# Editing a minibinder against acylphosphatase

The target was an acylphosphatase from Lachnospiraceae.

Target sequence: MANRKLIRQHMKITGRVQGVGFRYRARYAASNLGVTGWVKNEWDGSVALEAQGTIDQIDQMLKLINQSPYIQITWIDRKEVEISTCDTDFHIR

Starting binder: EEEEVELEEEVGGRTWRLRLRNAPSGSGSPFSNIYIDLYIPANSEASDEEVERVVEKLRRLAEEERRRRPNAIFVLRHVEEPPQ

Folding the sequences together gives this model.
């Protein structure tokens, strides 16, 4: 409730996260919440996720992704990055 | 319960300040988490490579700790602080 400021975060997410529907769940969650940005599989087995919204929207997005019984997140490296004024939706890369 | 510990780690000849915080699943967090706050002074001369080196060490330490906390998710946050 207290944090309605628009932010953008870049996240590197590790665990059982590739080949388990992560990117599709991320897009679905982002669409429902109004989060913009992108998600991409990395060559090292991690997922890169960039999300723009309020902190509550981004946290809820992660919660929805983590509800899958096939996804097992073990590590998240998250940092704020500069807001993009050009984002209008959420893409799988 | 909630516990906070402040630590220092030496990586690459540089001392890094950390804060560890345990946030159980019932605390409003999206999942059961152990937060690692890595403090980076605003005017730090640390390169991206140096930061990545400490981040990788922290990730490996988290992997070792998972033996004791198999359901935890370790969440690293980059915290900018005023110049020293």
């Amino acid at each position: 409730m207290a944090n309605r400021k628009l932010i953008r975060q870049h996240m590197k997410i590790t665990g059982r996260v590739q080949g388990v529907g992560f990117r599709y769940r991320a897009r679905y969650a982002a669409s429902n919440l109004g989060v913009t940005g992108w998600v991409k599989n990395e060559w090292d087995g991690s997922v890169a996720l960039e999300a723009q919204g309020t902190i509550d929207q981004i946290d809820q997005m992660l919660k929805l992704i983590n509800q899958s019984p096939y996804i097992q997140i073990t590590w998240i490296d998250r940092k704020e990055v500069e807001i993009s004024t050009c984002d209008t939706d959420f893409h799988i890369r | 319960e909630e516990e906070e510990v402040e630590l220092e780690e030496e990586v690459g000849g540089r001392t890094w300040r950390l804060r560890l915080r345990n946030a159980p699943s019932g605390s409003g967090s999206p999942f059961s988490n152990i937060y690692i706050d890595l403090y980076i002074p605003a005017n730090s001369e640390a390169s991206d490579e140096e930061v990545e080196r400490v981040v990788e060490k922290l990730r490996r330490l988290a992997e070792e700790e998972r033996r004791r906390r198999p359901n935890a998710i370790f969440v690293l946050r980059h915290v900018e602080e005023p110049p020293q």

Every structure, gain and loss described here was estimated by computation rather than measured.

## 1. P30V + A72T + L76I

The binder edits P30V + A72T + L76I were predicted to be strongly deleterious. Binder P30 had rested against the target's helix at D59 and K63, whereas valine found no lasting contact. T72 only grazed target T74, as alanine had, and the new isoleucine kept leucine's contacts with target W75 through R78. The lost loop contact may explain the drop, although no edit was tested alone.

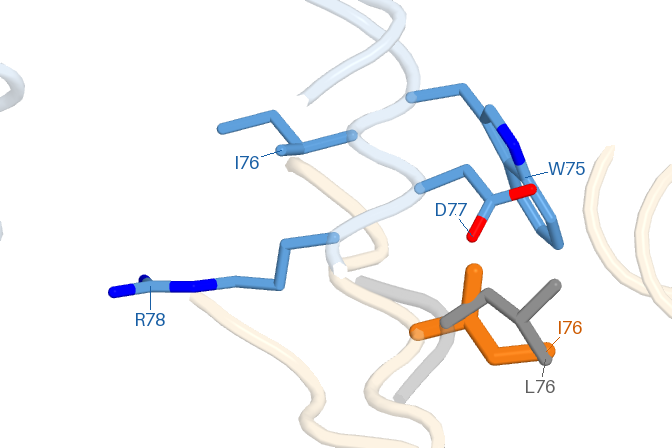
Binder L76I beside target W75, I76, D77 and R78, with the old side chain gray, the new one orange and target residues blue. Dashes in these pictures mark polar contacts in a single prediction; the text follows the consensus of the predictions, so the two can differ.

## 2. N33I + V75I + R77D

With N33I + V75I + R77D, the candidate ranked better and became the working design. Binder R77 had lain against target R78, pairing like charges, and aspartate formed a salt bridge there instead. Binder I33 gained contact with target K63, while I75 kept valine's place against target I76 and R78. Binder H78 also gained a backbone hydrogen bond to target R78. Matching the charge plausibly helped, but the isoleucines may share the credit.

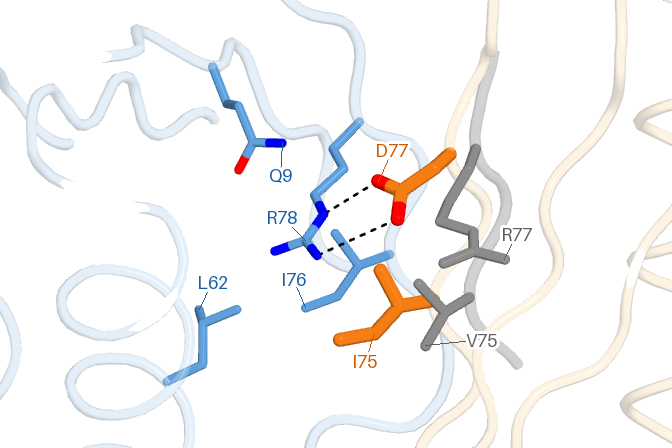
Binder V75I and R77D with target Q9, L62, I76 and R78.

## 3. R59I + R66N

The pair R59I + R66N ranked far worse than the working design. Both positions lay on the binder's helix. Isoleucine preserved the contact with target W75, but N66 lost arginine's contact with target T74, perhaps because asparagine was too short to reach.

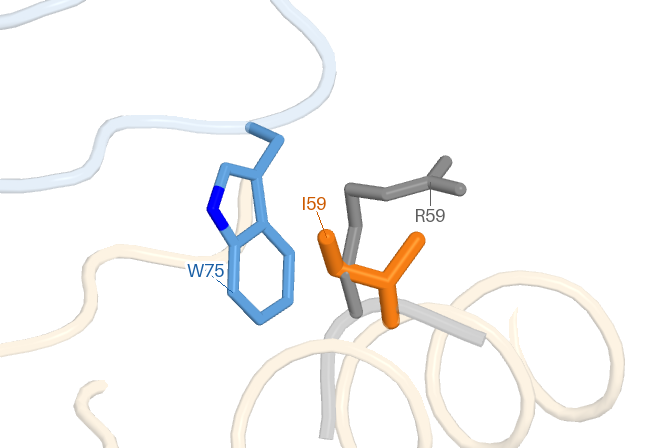
Binder R59I next to target W75.

## 4. R59W + H78F

Introducing R59W + H78F was predicted to be severely damaging, and the candidate could not be placed reliably on the target. Binder R59 had touched target W75, and H78, on the binder's fourth strand, had hydrogen bonded to target D77. Phenylalanine's side chain cannot make that bond, and tryptophan may have crowded the helix contact, but both ideas remain inferences.

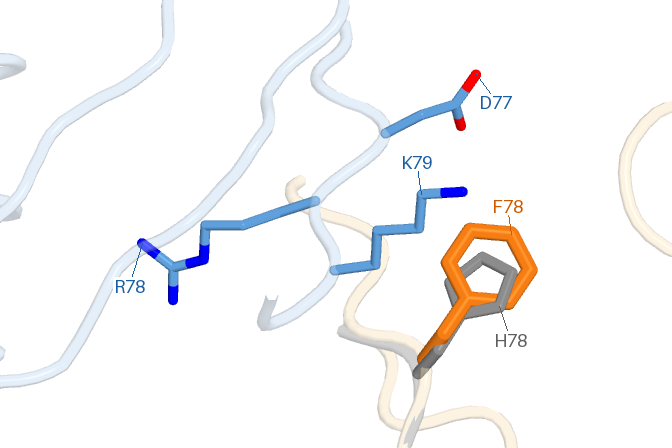
Binder H78F with target D77, R78 and K79.

## 5. R66Y + H78Q

The candidate carrying R66Y + H78Q ranked much worse. Tyrosine kept the contact with target T74 and added a hydrogen bond to target Q72. Glutamine retained histidine's hydrogen bonds but no longer lay against target K79, and binder L76 lost contact with target D77. The new polar bond apparently could not offset looser packing along the strand.

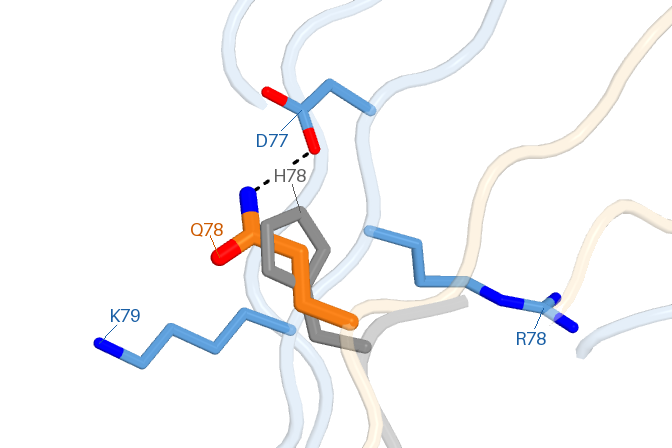
Binder H78Q alongside target D77, R78 and K79.

## 6. V55T + R66A + D77N

Together, V55T + R66A + D77N were predicted to be highly deleterious. Binder position 55 stayed at the fringe of the interface, while A66 lost contact with target T74. Neutral N77 made a hydrogen bond to target R78 in place of the salt bridge. Either the missing charge or the shortened helix side chain could have been costly.

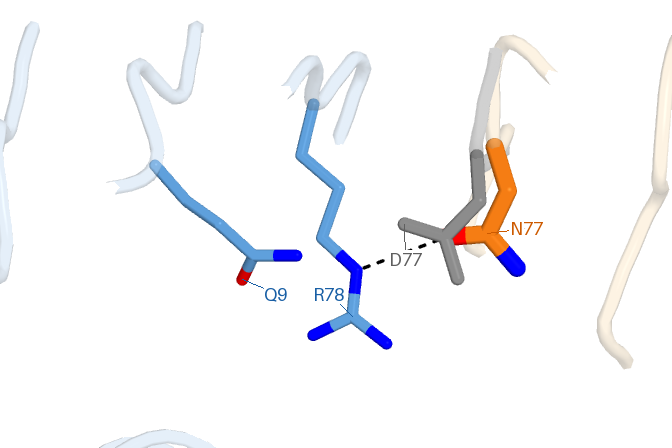
Binder D77N near target Q9 and R78.

## 7. I33Q + V55K + D77W

The combination I33Q + V55K + D77W ranked far worse, even though binder K55 gained a salt bridge to target D77. Tryptophan lay against target Q9 and R78 but gave up the salt bridge to that arginine. Binder Q33 lost target K63, and binder F31 lost target N66, suggesting a poorer fit to the target's helix.

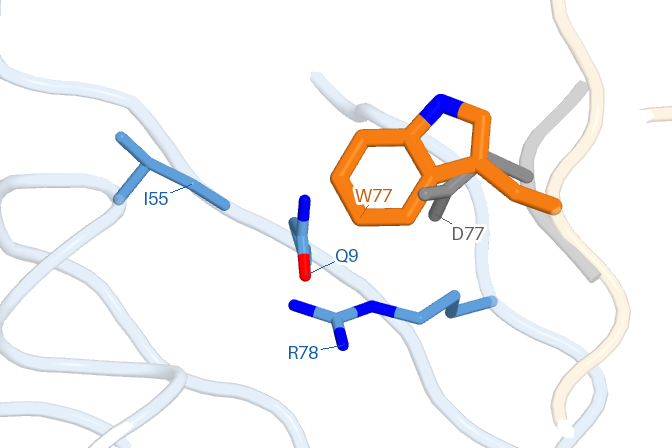
Binder D77W with target Q9, I55 and R78.

## 8. S29E + I73L

The edits S29E + I73L were predicted to be beneficial and joined the working design. On the binder's fourth strand, isoleucine had touched target N66 and I73, whereas leucine lay along target I73, T74 and I76. Its different branching may have suited that surface. Binder E29 only brushed target K63 and Q67, while nearby F31 gained contact with target Q67, so either edit could have contributed.

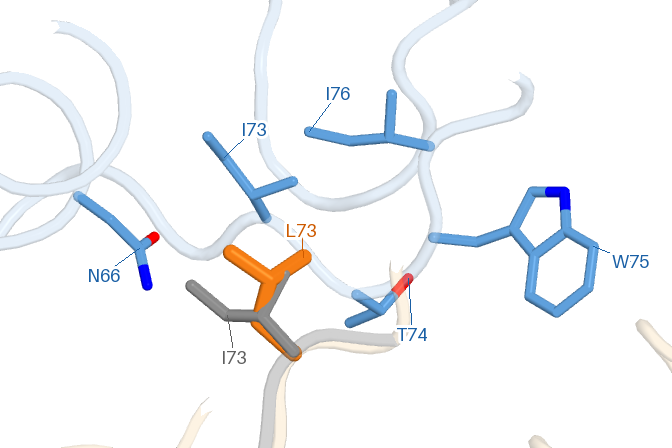
Binder I73L among target N66, I73, T74, W75 and I76.

## 9. Y35N + H78D

Against the updated working design, Y35N + H78D ranked much worse. Binder Y35 had reached from the third strand to hydrogen bond with target D59, which the shorter asparagine did not do. Binder D78 gained a salt bridge to target K79 but lost histidine's hydrogen bonds to target D77 and the R78 backbone. Repulsion from target D77 may have added to the cost.

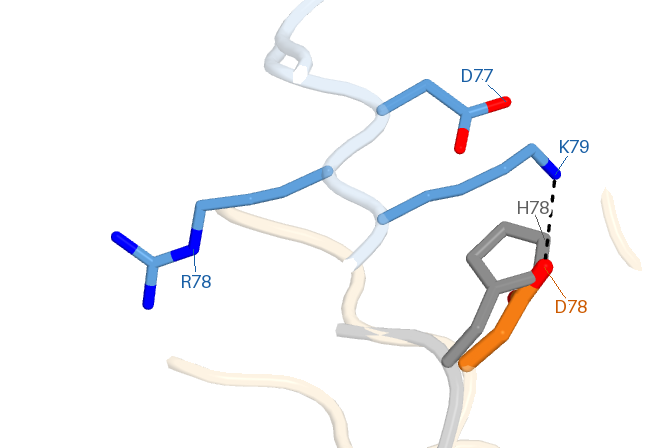
Binder H78D beside target D77, R78 and K79.

## 10. V54K + L73T + D77R

Combining V54K + L73T + D77R was predicted to be very damaging and left no trustworthy model of the complex. Binder V54 had made no lasting target contact. Threonine shortened a hydrophobic side chain that had met the target's strand, and arginine restored a positive charge opposite target R78, making those edits the likelier causes.

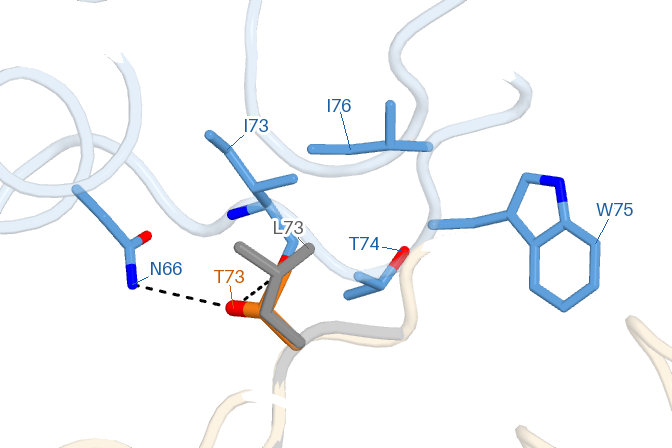
Binder L73T with target N66, I73, T74, W75 and I76.

## 11. I33H + A62F + F74Q

With I33H + A62F + F74Q, the binder ranked far worse and its placement became uncertain. Binder I33 had touched target K63, while A62 and F74 had both nestled against target W75. Enlarging the alanine and removing the aromatic ring at 74 may have spoiled the fit around that tryptophan.

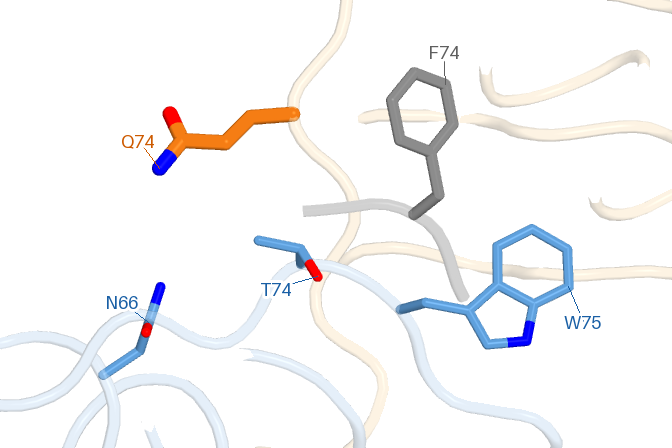
Binder F74Q, overlaid on the earlier design's pose, with target N66, T74 and W75.

## 12. F31Y + R66A

The pair F31Y + R66A was predicted to be deleterious. The binder's loop residue F31 had covered target K63, N66 and Q67, but tyrosine only skimmed that helix, possibly because its hydroxyl fitted poorly. A66 again lost target T74. Binder I33 also left target K63, and binder Y35 lost its hydrogen bond to target D59.

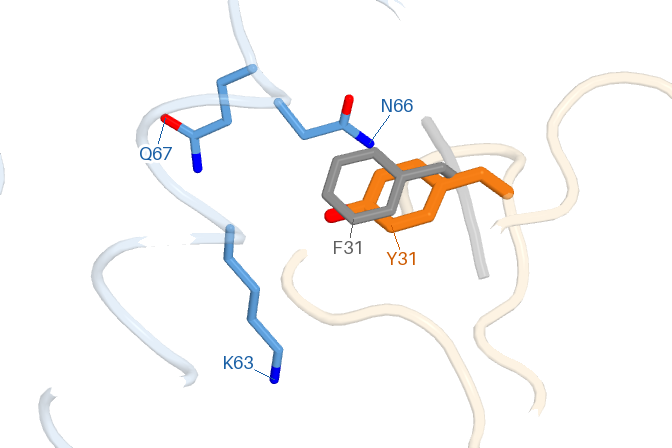
Binder F31Y near target K63, N66 and Q67.

## 13. F74E + D77Y + H78K

The candidate with F74E + D77Y + H78K ranked much worse and had no dependable docked arrangement. The edits removed the binder's ring against target W75, its acid opposite target R78 and its histidine bonded to target D77. So much altered chemistry on one strand probably undermined its pairing with the target.

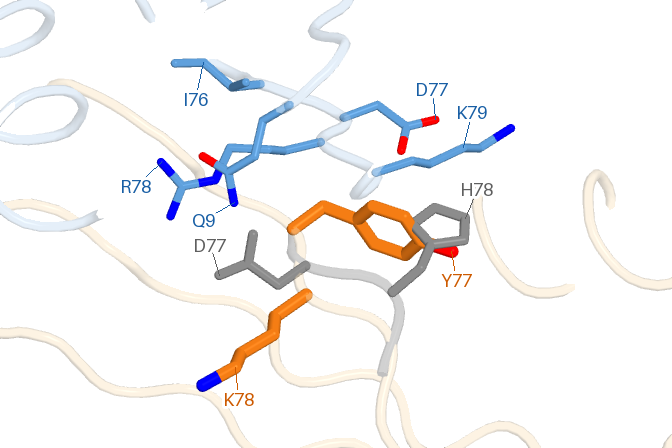
Binder H78K and D77Y, overlaid on the earlier design's pose, with target Q9, I76, D77, R78 and K79.

## 14. F31H + L76Q

Making F31H + L76Q was predicted to be damaging. Histidine kept none of phenylalanine's steady contacts with the target's helix. Glutamine preserved leucine's backbone hydrogen bonds but lost contact with target D77. Despite some new contacts elsewhere, binder L73 lost target T74 and I76, and binder F74 lost its backbone bond to target T74, suggesting that the paired strands had frayed.

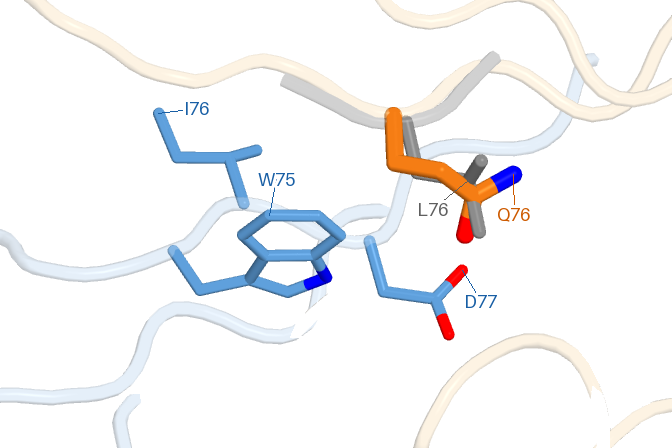
Binder L76Q with target W75, I76 and D77.

## 15. S27P + Y39M

The edits S27P + Y39M were predicted to be advantageous and were carried into the working design. Neither binder position, 27 in a loop or 39 on the third strand, steadily touched the target before or after, so contacts did not explain the gain. Proline may have stiffened the loop leading to binder F31, but its effect was not separated from methionine's.

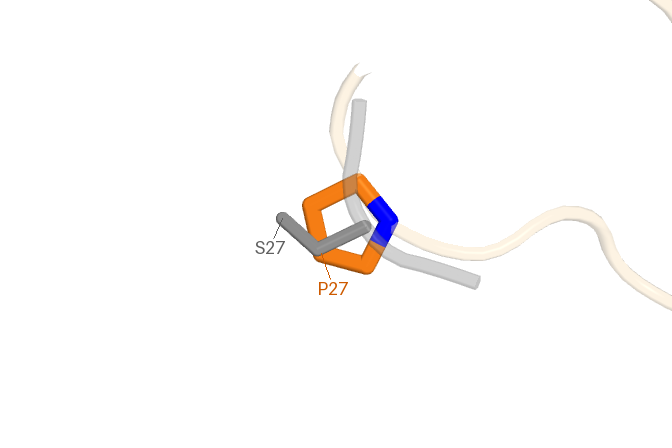
Binder S27P, with no target residue close enough to draw.

## 16. F31G + A62R

Adding F31G + A62R gave a candidate that ranked far worse. Glycine, which has no side chain, lost phenylalanine's contacts with target K63, N66 and Q67 and may have loosened the loop. Binder R62 still touched target W75, as alanine had, but binder Y35 lost its hydrogen bond to target D59.

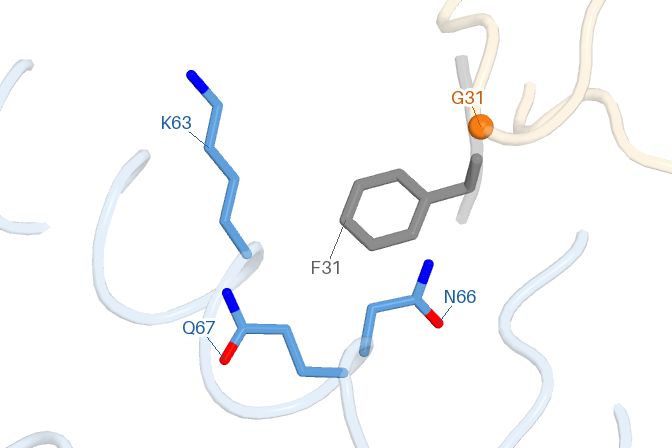
Binder F31G beside target K63, N66 and Q67.

## 17. P70D + D77W

The pair P70D + D77W was predicted to be strongly deleterious. The binder's loop proline had only grazed target Q72, and aspartate made no lasting contact. Tryptophan spread over target Q9, I55 and R78, again at the expense of the salt bridge, while binder F31 and I33 lost target K63. Bulk seemed a poor substitute for charge, though losing proline may also have mattered.

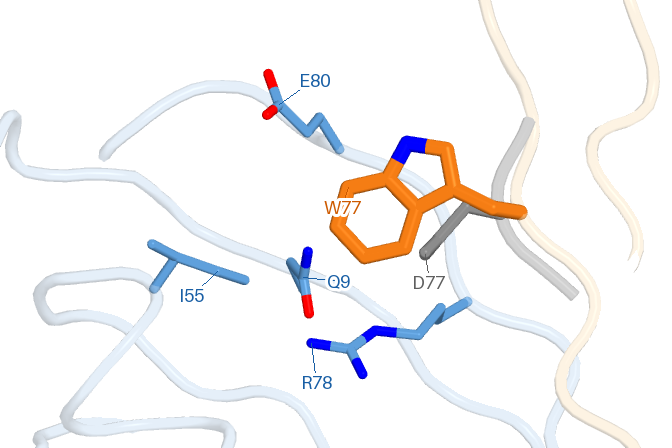
Binder D77W with target Q9, I55, R78 and E80.

## What this target wants from a binder

The best design was candidate 15, which ranked far better than the start and carried S27P + S29E + N33I + Y39M + I73L + V75I + R77D.

Final binder: EEEEVELEEEVGGRTWRLRLRNAPSGPGEPFSIIYIDLMIPANSEASDEEVERVVEKLRRLAEEERRRRPNALFILDHVEEPPQ

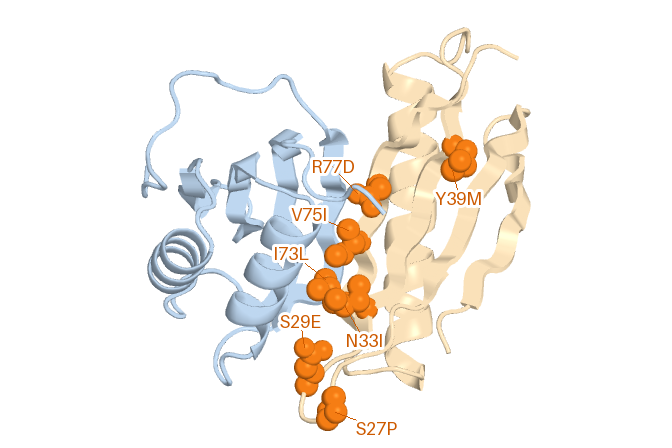
The final complex, with the target pale blue, the binder pale orange and side chains that differ from the start as orange spheres.

The predictions favor a binder strand that pairs with the target's backbone at T74, I76 and R78. Because edits came in groups, individual side chain preferences are inferred. Along that strand, they point to hydrophobic residues at binder positions 73 to 76, an aspartate at 77 facing target R78, and a histidine at 78 that hydrogen bonds to target D77 while resting against target K79.

Around target W75, the favored design places binder I36, R59, a small A62, F74 and L76, with the long R66 reaching target T74. Against the target's helix, it sets nonpolar binder F31 and I33, with Y35 hydrogen bonding to target D59.

The predictions argue against a more polar or missing side chain at binder 31, a short one at 66, polar replacements in the strand's hydrophobic stretch, and loss of the acid at 77. They also disfavor a new salt bridge or larger ring that comes at the expense of these existing contacts.